Side-chain chemistry of a nanobody designed against ribonuclease VapC

The target, ribonuclease VapC from the Patescibacteria group: MNGEGKRNAEVMIVDTDVLVQILRGRNETKSFLQSLNEDIKVSRLTVLEIIKGVRSKTELHKVKKQLNSLAGEVVEIDEEISFLASEIFERFYHSYGIGIIDSFIAATALLTDERLVTLNRKHFQFINGLTLVVPKS

The starting binder, a nanobody (VHH): QVQLVESGGGLVQPGGSLRLSCAASGSISSFAEVGWYRQAPGEQRESVASMGKKDITFYADSVKGRFTISRDNAKNTVALQMNSLKPEDTAVYYCHAVRLRGGYTYDYWGQGTQVTVSS

The site was a largely helical surface where hydrophobic target residues (F83, L84, I88, F92, L110) lay among charged ones (E79, E80, E87, R91). The binder met it with its three complementarity-determining loops, numbered here sequentially along the chain and not by an antibody scheme. From CDR1, A32 and E33 rested on target F83. From CDR2, S50 hydrogen-bonded to target R91, K53 lay against target E80, and I56 and F58 covered hydrophobic surface around target L84. From CDR3, V98 and L100 also reached target F83.

Nothing was measured at the bench: every structure and every effect on binding was predicted by a model.

Trial 1. With S50G, F58L and V98I on the binder, predicted affinity fell far below that of the running best, the starting design. Binder F58 had nestled among target L84, I88, R91 and F92. The variant could not be placed reliably, so any explanation is an inference: glycine removed the hydroxyl that bonded to target R91, leucine offered less surface than the ring, and isoleucine added bulk beside target F83.

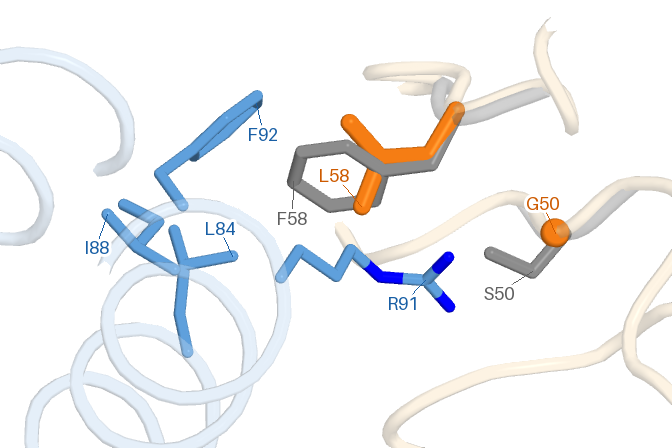
F58L and S50G are overlaid on the earlier pose, with old side chains gray, new ones orange, and target L84, I88, R91 and F92 blue. Only one of the repeated predictions is pictured each time, with dashes for its possible hydrogen bonds; some don't hold up in repeat predictions, and the text doesn't count them.

Trial 2. For this binder, A32V with F58R was predicted to hinder binding severely. No dependable complex emerged. Arginine would have brought a positive charge into a mostly nonpolar patch beside target R91, while valine may have crowded target F83.

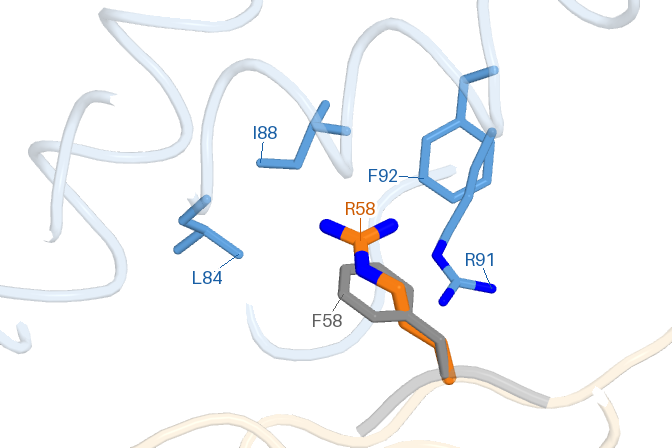
F58R is overlaid on the earlier pose beside target L84, I88, R91 and F92.

Trial 3. Next to the running best, the A32V, F58E variant was predicted to bind much worse. Its position was again uncertain. Glutamate could in principle pair with target R91, but neither charge at binder position 58 appeared to replace the ring. Both trials included A32V, however, so the valine could also have been responsible.

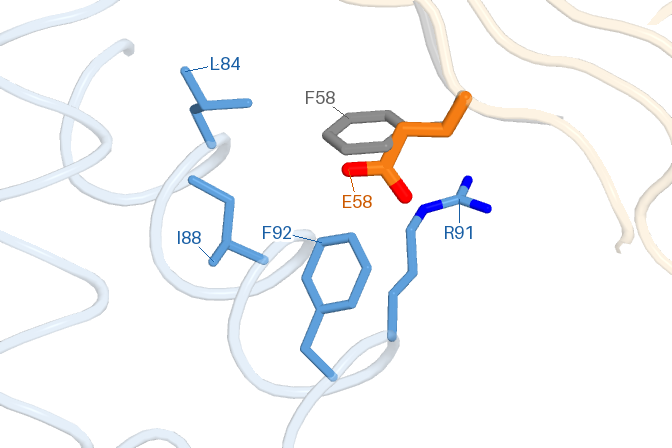
F58E is shown on the earlier pose with target L84, I88, R91 and F92.

Trial 4. With I56D, R101L and G103P on the binder, computed affinity dropped steeply. Binder I56 had touched target L84 and L110, whereas R101 and G103 in CDR3 only grazed target E79. The new contacts could not be established. Burying aspartate against leucines would be costly, and proline might have distorted the loop.

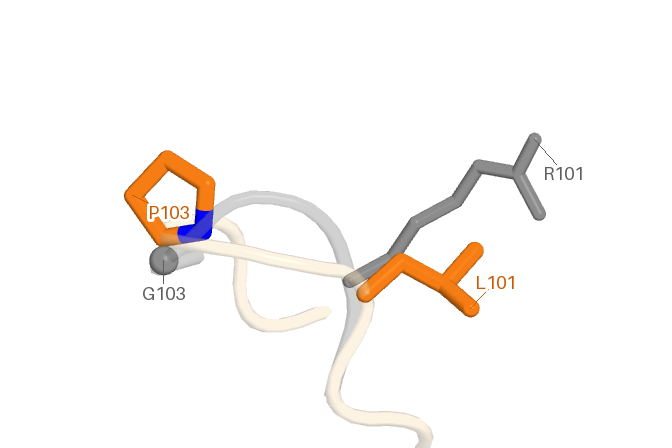
R101L and G103P are overlaid on the earlier pose, with no target residue near enough to draw.

Trial 5. F58Y with L100F was predicted to hinder binding greatly. Binder L100 had fitted against target E79, E80 and F83, and the variant found no convincing placement. Both edits enlarged side chains already in contact with the target, so crowding was a plausible cause.

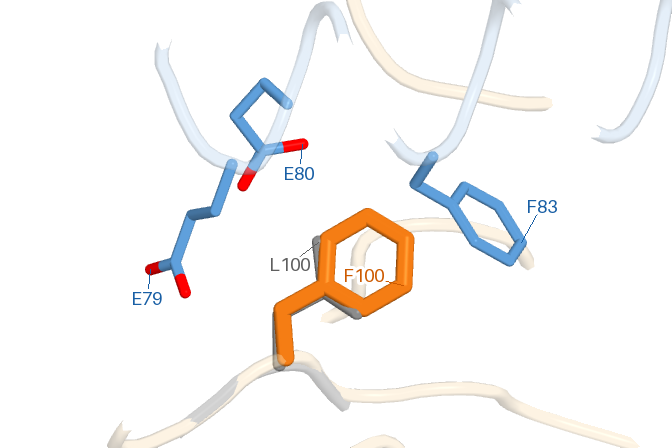
L100F is superimposed on the earlier pose near target E79, E80 and F83.

Trial 6. The I28V, E33A, K54G variant was predicted to bind worse than the running best. Binder A33 kept contact with target F83 and removed a negative charge near target E87. Position 28 in CDR1 had no lasting contact either way, and G54 in CDR2 lost the lysine's faint touches on target L111 and D113. Binder K53 gained a salt bridge to target E80, and target R91 exchanged its hydrogen bond with binder S50 for one with the backbone of binder Y59. These mixed changes did not clearly explain the decline.

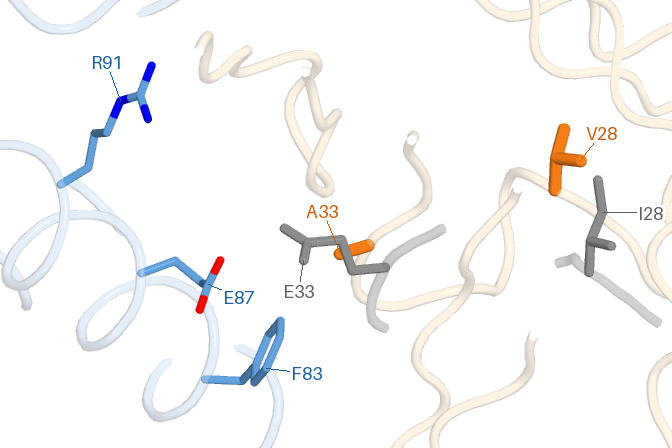
E33A and I28V are shown with target F83, E87 and R91.

Trial 7. With G52F and K54R on the binder, predicted affinity rose far above that of the running best. In CDR2, G52 had made no lasting contact, but the new ring lay against target F83, L84 and E87. Where K54 had only brushed the surface, R54 rested on target L111 and D113 and formed a salt bridge with the latter. Binder F58 also reached target I127. Filling unused space and securing a charge pair probably both contributed, although neither edit was tried alone. Both were carried forward.

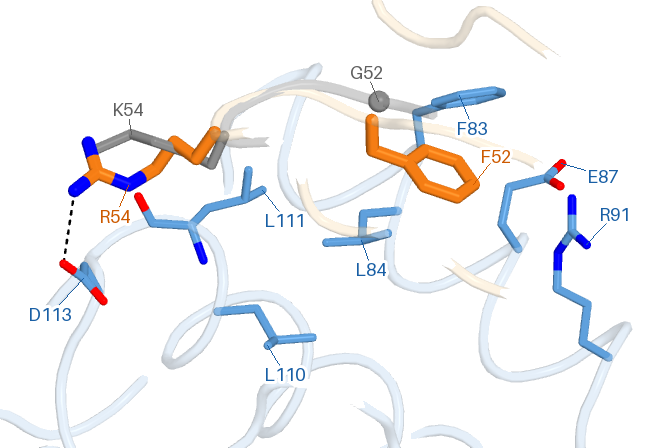
K54R and G52F are shown with target F83, L84, E87, R91, L110, L111 and D113.

Trial 8. For this binder, F52K with L100R was predicted to hinder binding severely. Both original side chains had touched target F83, and the variant yielded no trustworthy complex. Although target E79, E80 and E87 were nearby, their attraction for positive charges apparently could not repay the loss of hydrophobic contact.

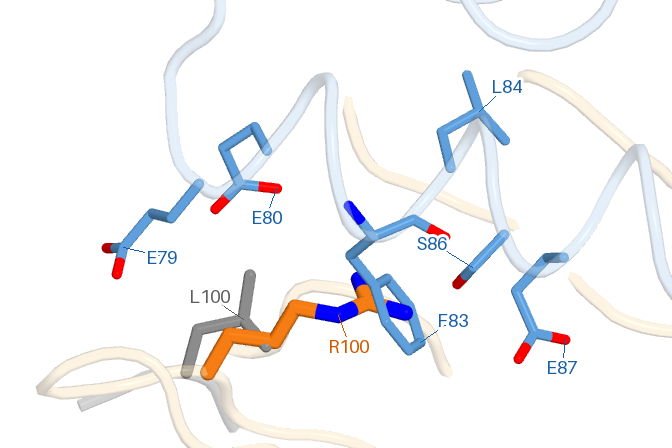
L100R is overlaid on the earlier pose with target E79, E80, F83, L84, S86 and E87.

Trial 9. Next to the running best, the F52E, F58Y, V98I variant was predicted to bind far worse. Its placement was unresolved. Glutamate would have replaced the ring against target F83 and L84 and faced the like charge of target E87. The other edits added bulk at existing contacts, and their share was unknown.

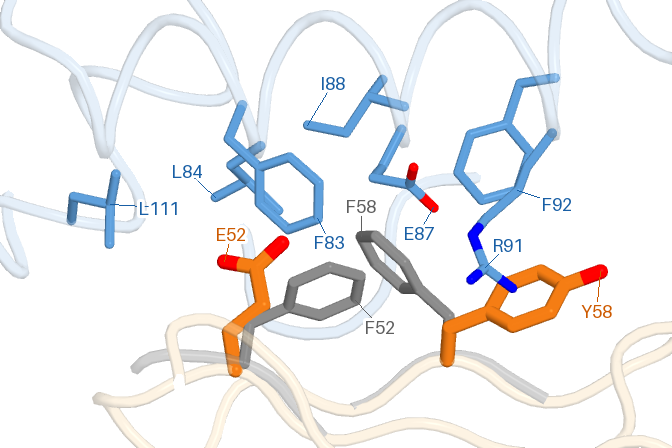
F58Y and F52E are shown on the earlier pose with target F83, L84, E87, I88, R91, F92 and L111.

Trial 10. With A32N, E33D and G103Y on the binder, modelled affinity decreased sharply. Binder A32 and E33 had both leaned on target F83, and no reliable arrangement replaced theirs. A polar amide and a shorter acid may have suited that ring poorly, while tyrosine may have restricted CDR3 near target E79.

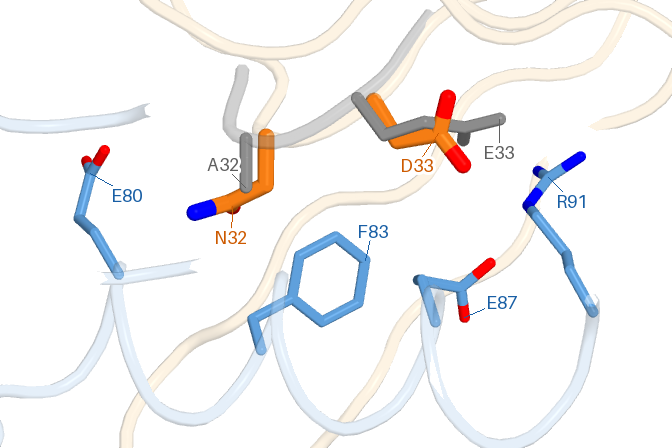
E33D and A32N are shown with target E80, F83, E87 and R91.

Trial 11. Together, V98I, L100I and T105I were predicted to hinder binding. All three CDR3 isoleucines touched target F83, a new contact for position 105, and the backbone of binder G103 gained a hydrogen bond to target E79. Binder I100 kept target E79 but lost target E80. The contacts did not settle the cause, though isoleucine's branching near the backbone may have fitted less well than leucine's shape.

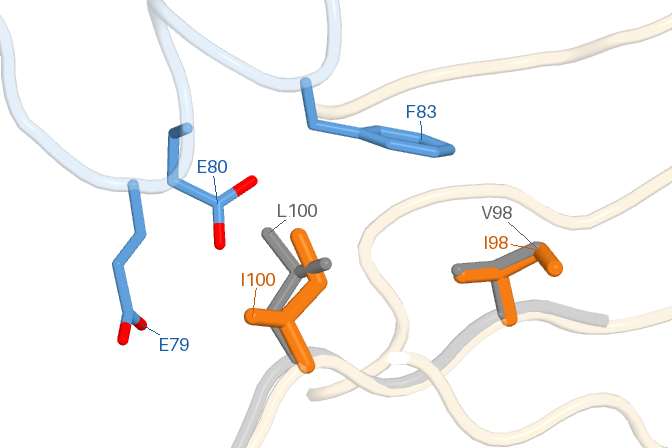
L100I and V98I are shown beside target E79, E80 and F83.

Trial 12. The S50E, L100E variant was predicted to bind much worse than the running best. Binder E50 turned the hydrogen bond to target R91 into a salt bridge, but sat close to target E87. Binder E100 gave up leucine's packing and lay near target E79. Binder R54 also lost its salt bridge to target D113, and binder F58 its contact with target F92. Repulsion and lost packing probably outweighed the new charge pair.

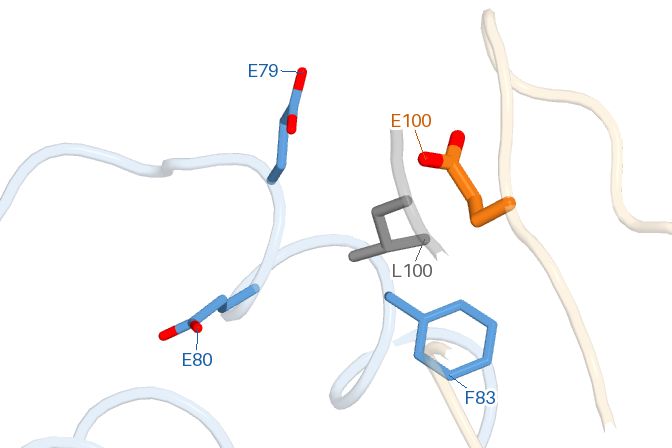
L100E is shown beside target E79, E80 and F83.

Trial 13. With E33D, R54F and T57A on the binder, predicted affinity decreased. Binder D33 still touched target F83, but F54 kept neither arginine's packing nor its salt bridge. In the same loop, A57 lacked the backbone hydrogen bond that T57 had made to target N128. Since alanine has the same backbone groups, this suggested a shift of the binder, as did F52 trading target E87 for target E80 and L111.

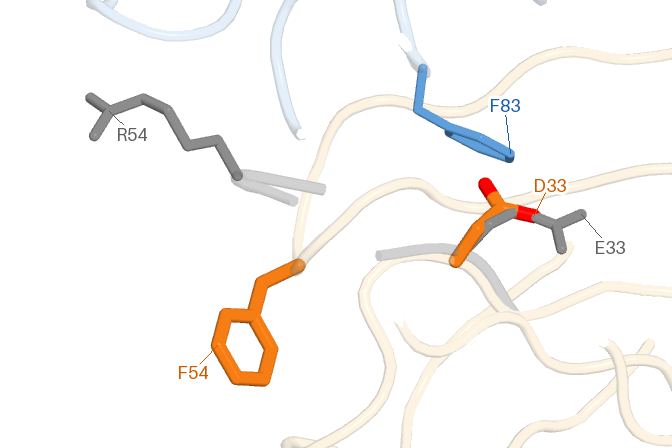
R54F and E33D are shown with target F83, the old binder overlaid on the new pose.

Trial 14. For this binder, T57R, F58Q and G103R were predicted to hinder binding. Binder R57 preserved the backbone bond to target N128, and R103 made no lasting contact. Binder Q58 hydrogen-bonded to the backbone of target N128 but abandoned the ring's contacts with target I88, R91, F92 and I127. Even with a new bond from binder D61 to target Y96, polar contacts seemed a poor exchange for aromatic packing.

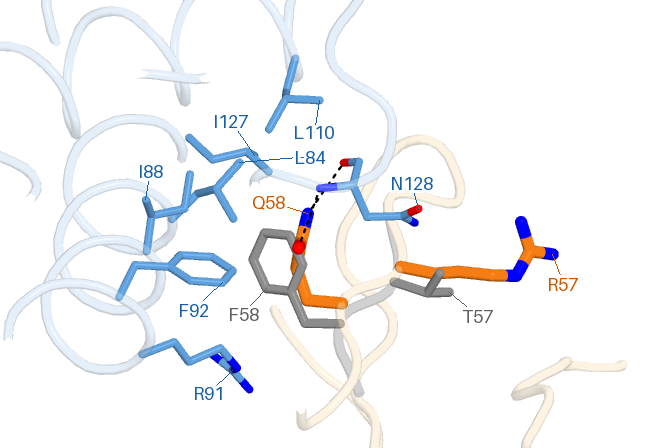
F58Q and T57R are shown with target L84, I88, R91, F92, L110, I127 and N128.

Trial 15. Next to the running best, the S50F, R54M variant was predicted to bind worse. Binder F50 lay against target R91 without serine's hydrogen bond, and M54 lay against target L111 and D113 without arginine's salt bridge. Both positions stayed in contact, which suggested that at least one of those polar bonds mattered.

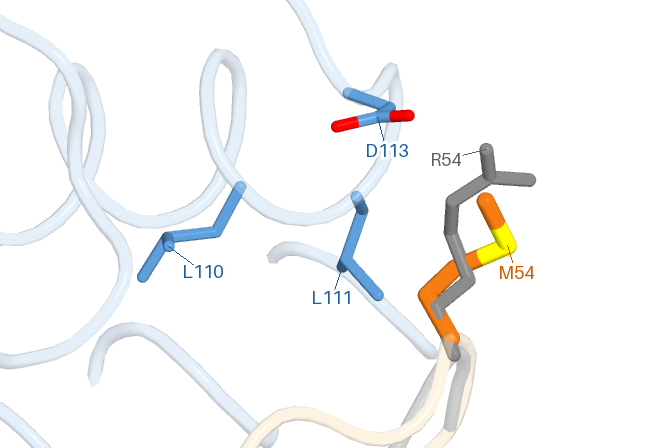
R54M is shown with target L110, L111 and D113.

Trial 16. With A32L, R54G and F58W on the binder, computed affinity fell greatly. Binder G54 lost arginine's hold on target L111 and D113. Binder L32 remained on target F83, while W58 kept most of the old ring's partners, gaining target E87 and losing target I127. Binder L100 came away from target E80 and F83, perhaps because the bulkier side chains had displaced CDR3.

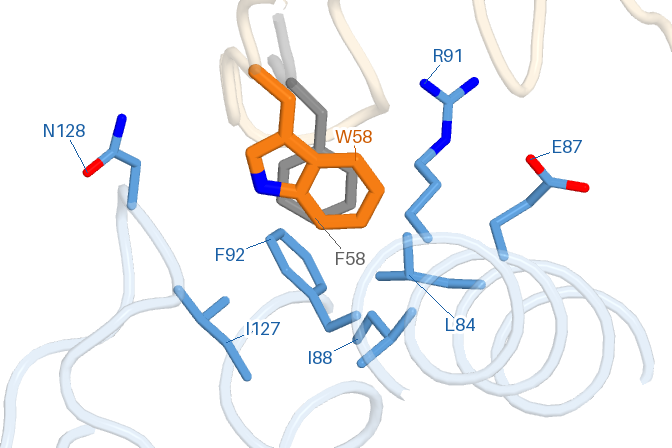
F58W is shown with target L84, E87, I88, R91, F92, I127 and N128.

Trial 17. Together, D55N, Y104R and D107E were predicted to help binding. Position 55 in CDR2 and positions 104 and 107 in CDR3 had no persistent target contact before or after, so direct contacts did not explain the gain. The binder's net charge became more positive, which may have suited the acidic site. All three edits were carried forward.

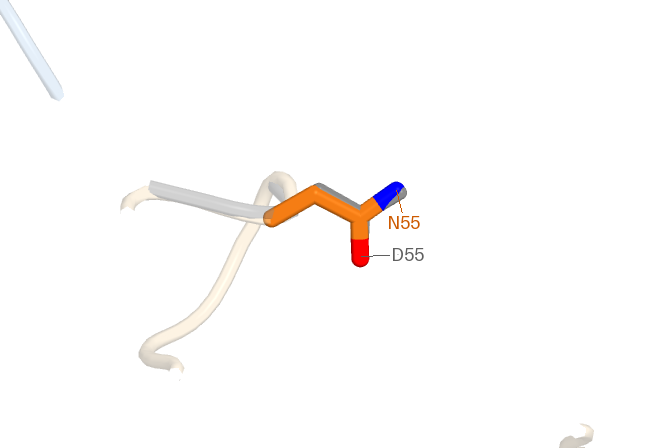
D55N is shown with no target residue near enough to draw.

Trial 18. The F58Y, L100N variant was predicted to bind far worse than the running best. It could not be positioned with confidence. Tyrosine added a hydroxyl to a ring surrounded by target I88, R91, F92, I127 and N128, and asparagine replaced hydrophobic cover on target F83. Every variant containing F58Y fared badly, but each also carried other edits.

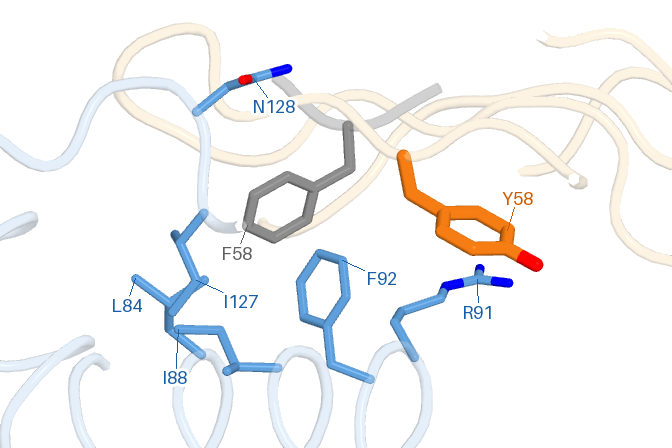
F58Y is shown with target L84, I88, R91, F92, I127 and N128.

The overall best design came from trial 17 and carried G52F, K54R, D55N, Y104R and D107E. Its interface was modelled with confidence, and it was predicted to bind far better than the start.

Its sequence: QVQLVESGGGLVQPGGSLRLSCAASGSISSFAEVGWYRQAPGEQRESVASMFKRNITFYADSVKGRFTISRDNAKNTVALQMNSLKPEDTAVYYCHAVRLRGGRTYEYWGQGTQVTVSS

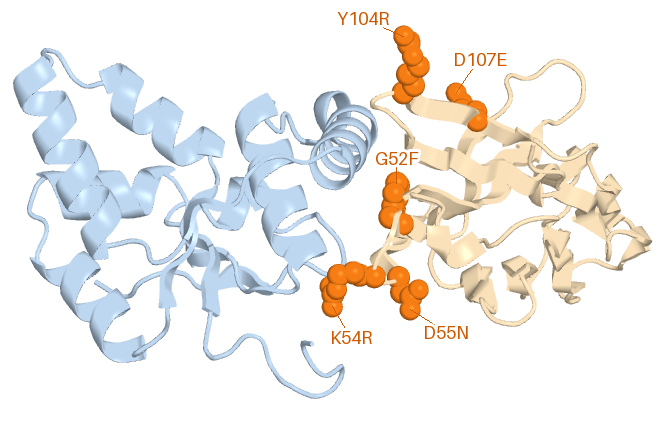
The whole final complex is shown with the target pale blue, the binder pale orange, and side chains that differ from the start as orange spheres.

Against this target, the predictions favored a hydrophobic center built on two CDR2 phenylalanines: binder F52 against target F83, L84 and E87, and binder F58 against target I88, R91, F92, I127 and N128. Binder I56 covered target L110 and L111, while a small A32, the longer E33 and the aliphatic V98 and L100 gathered around target F83.

Around that center, they favored matched polar partners. Binder R54 and K53 formed salt bridges with target D113 and E80, respectively. Binder S50 and framework S47 hydrogen-bonded to target R91, and the backbone of binder T57 to target N128. A more positive charge outside the contact surface may also have helped.

The predictions disfavored variants with charged or polar replacements at binder positions 52, 56, 58 and 100, extra bulk at 32, 58 and 98, or the loss of serine at 50 or arginine at 54. Because edits always came in groups, these preferences remained inferences about individual positions.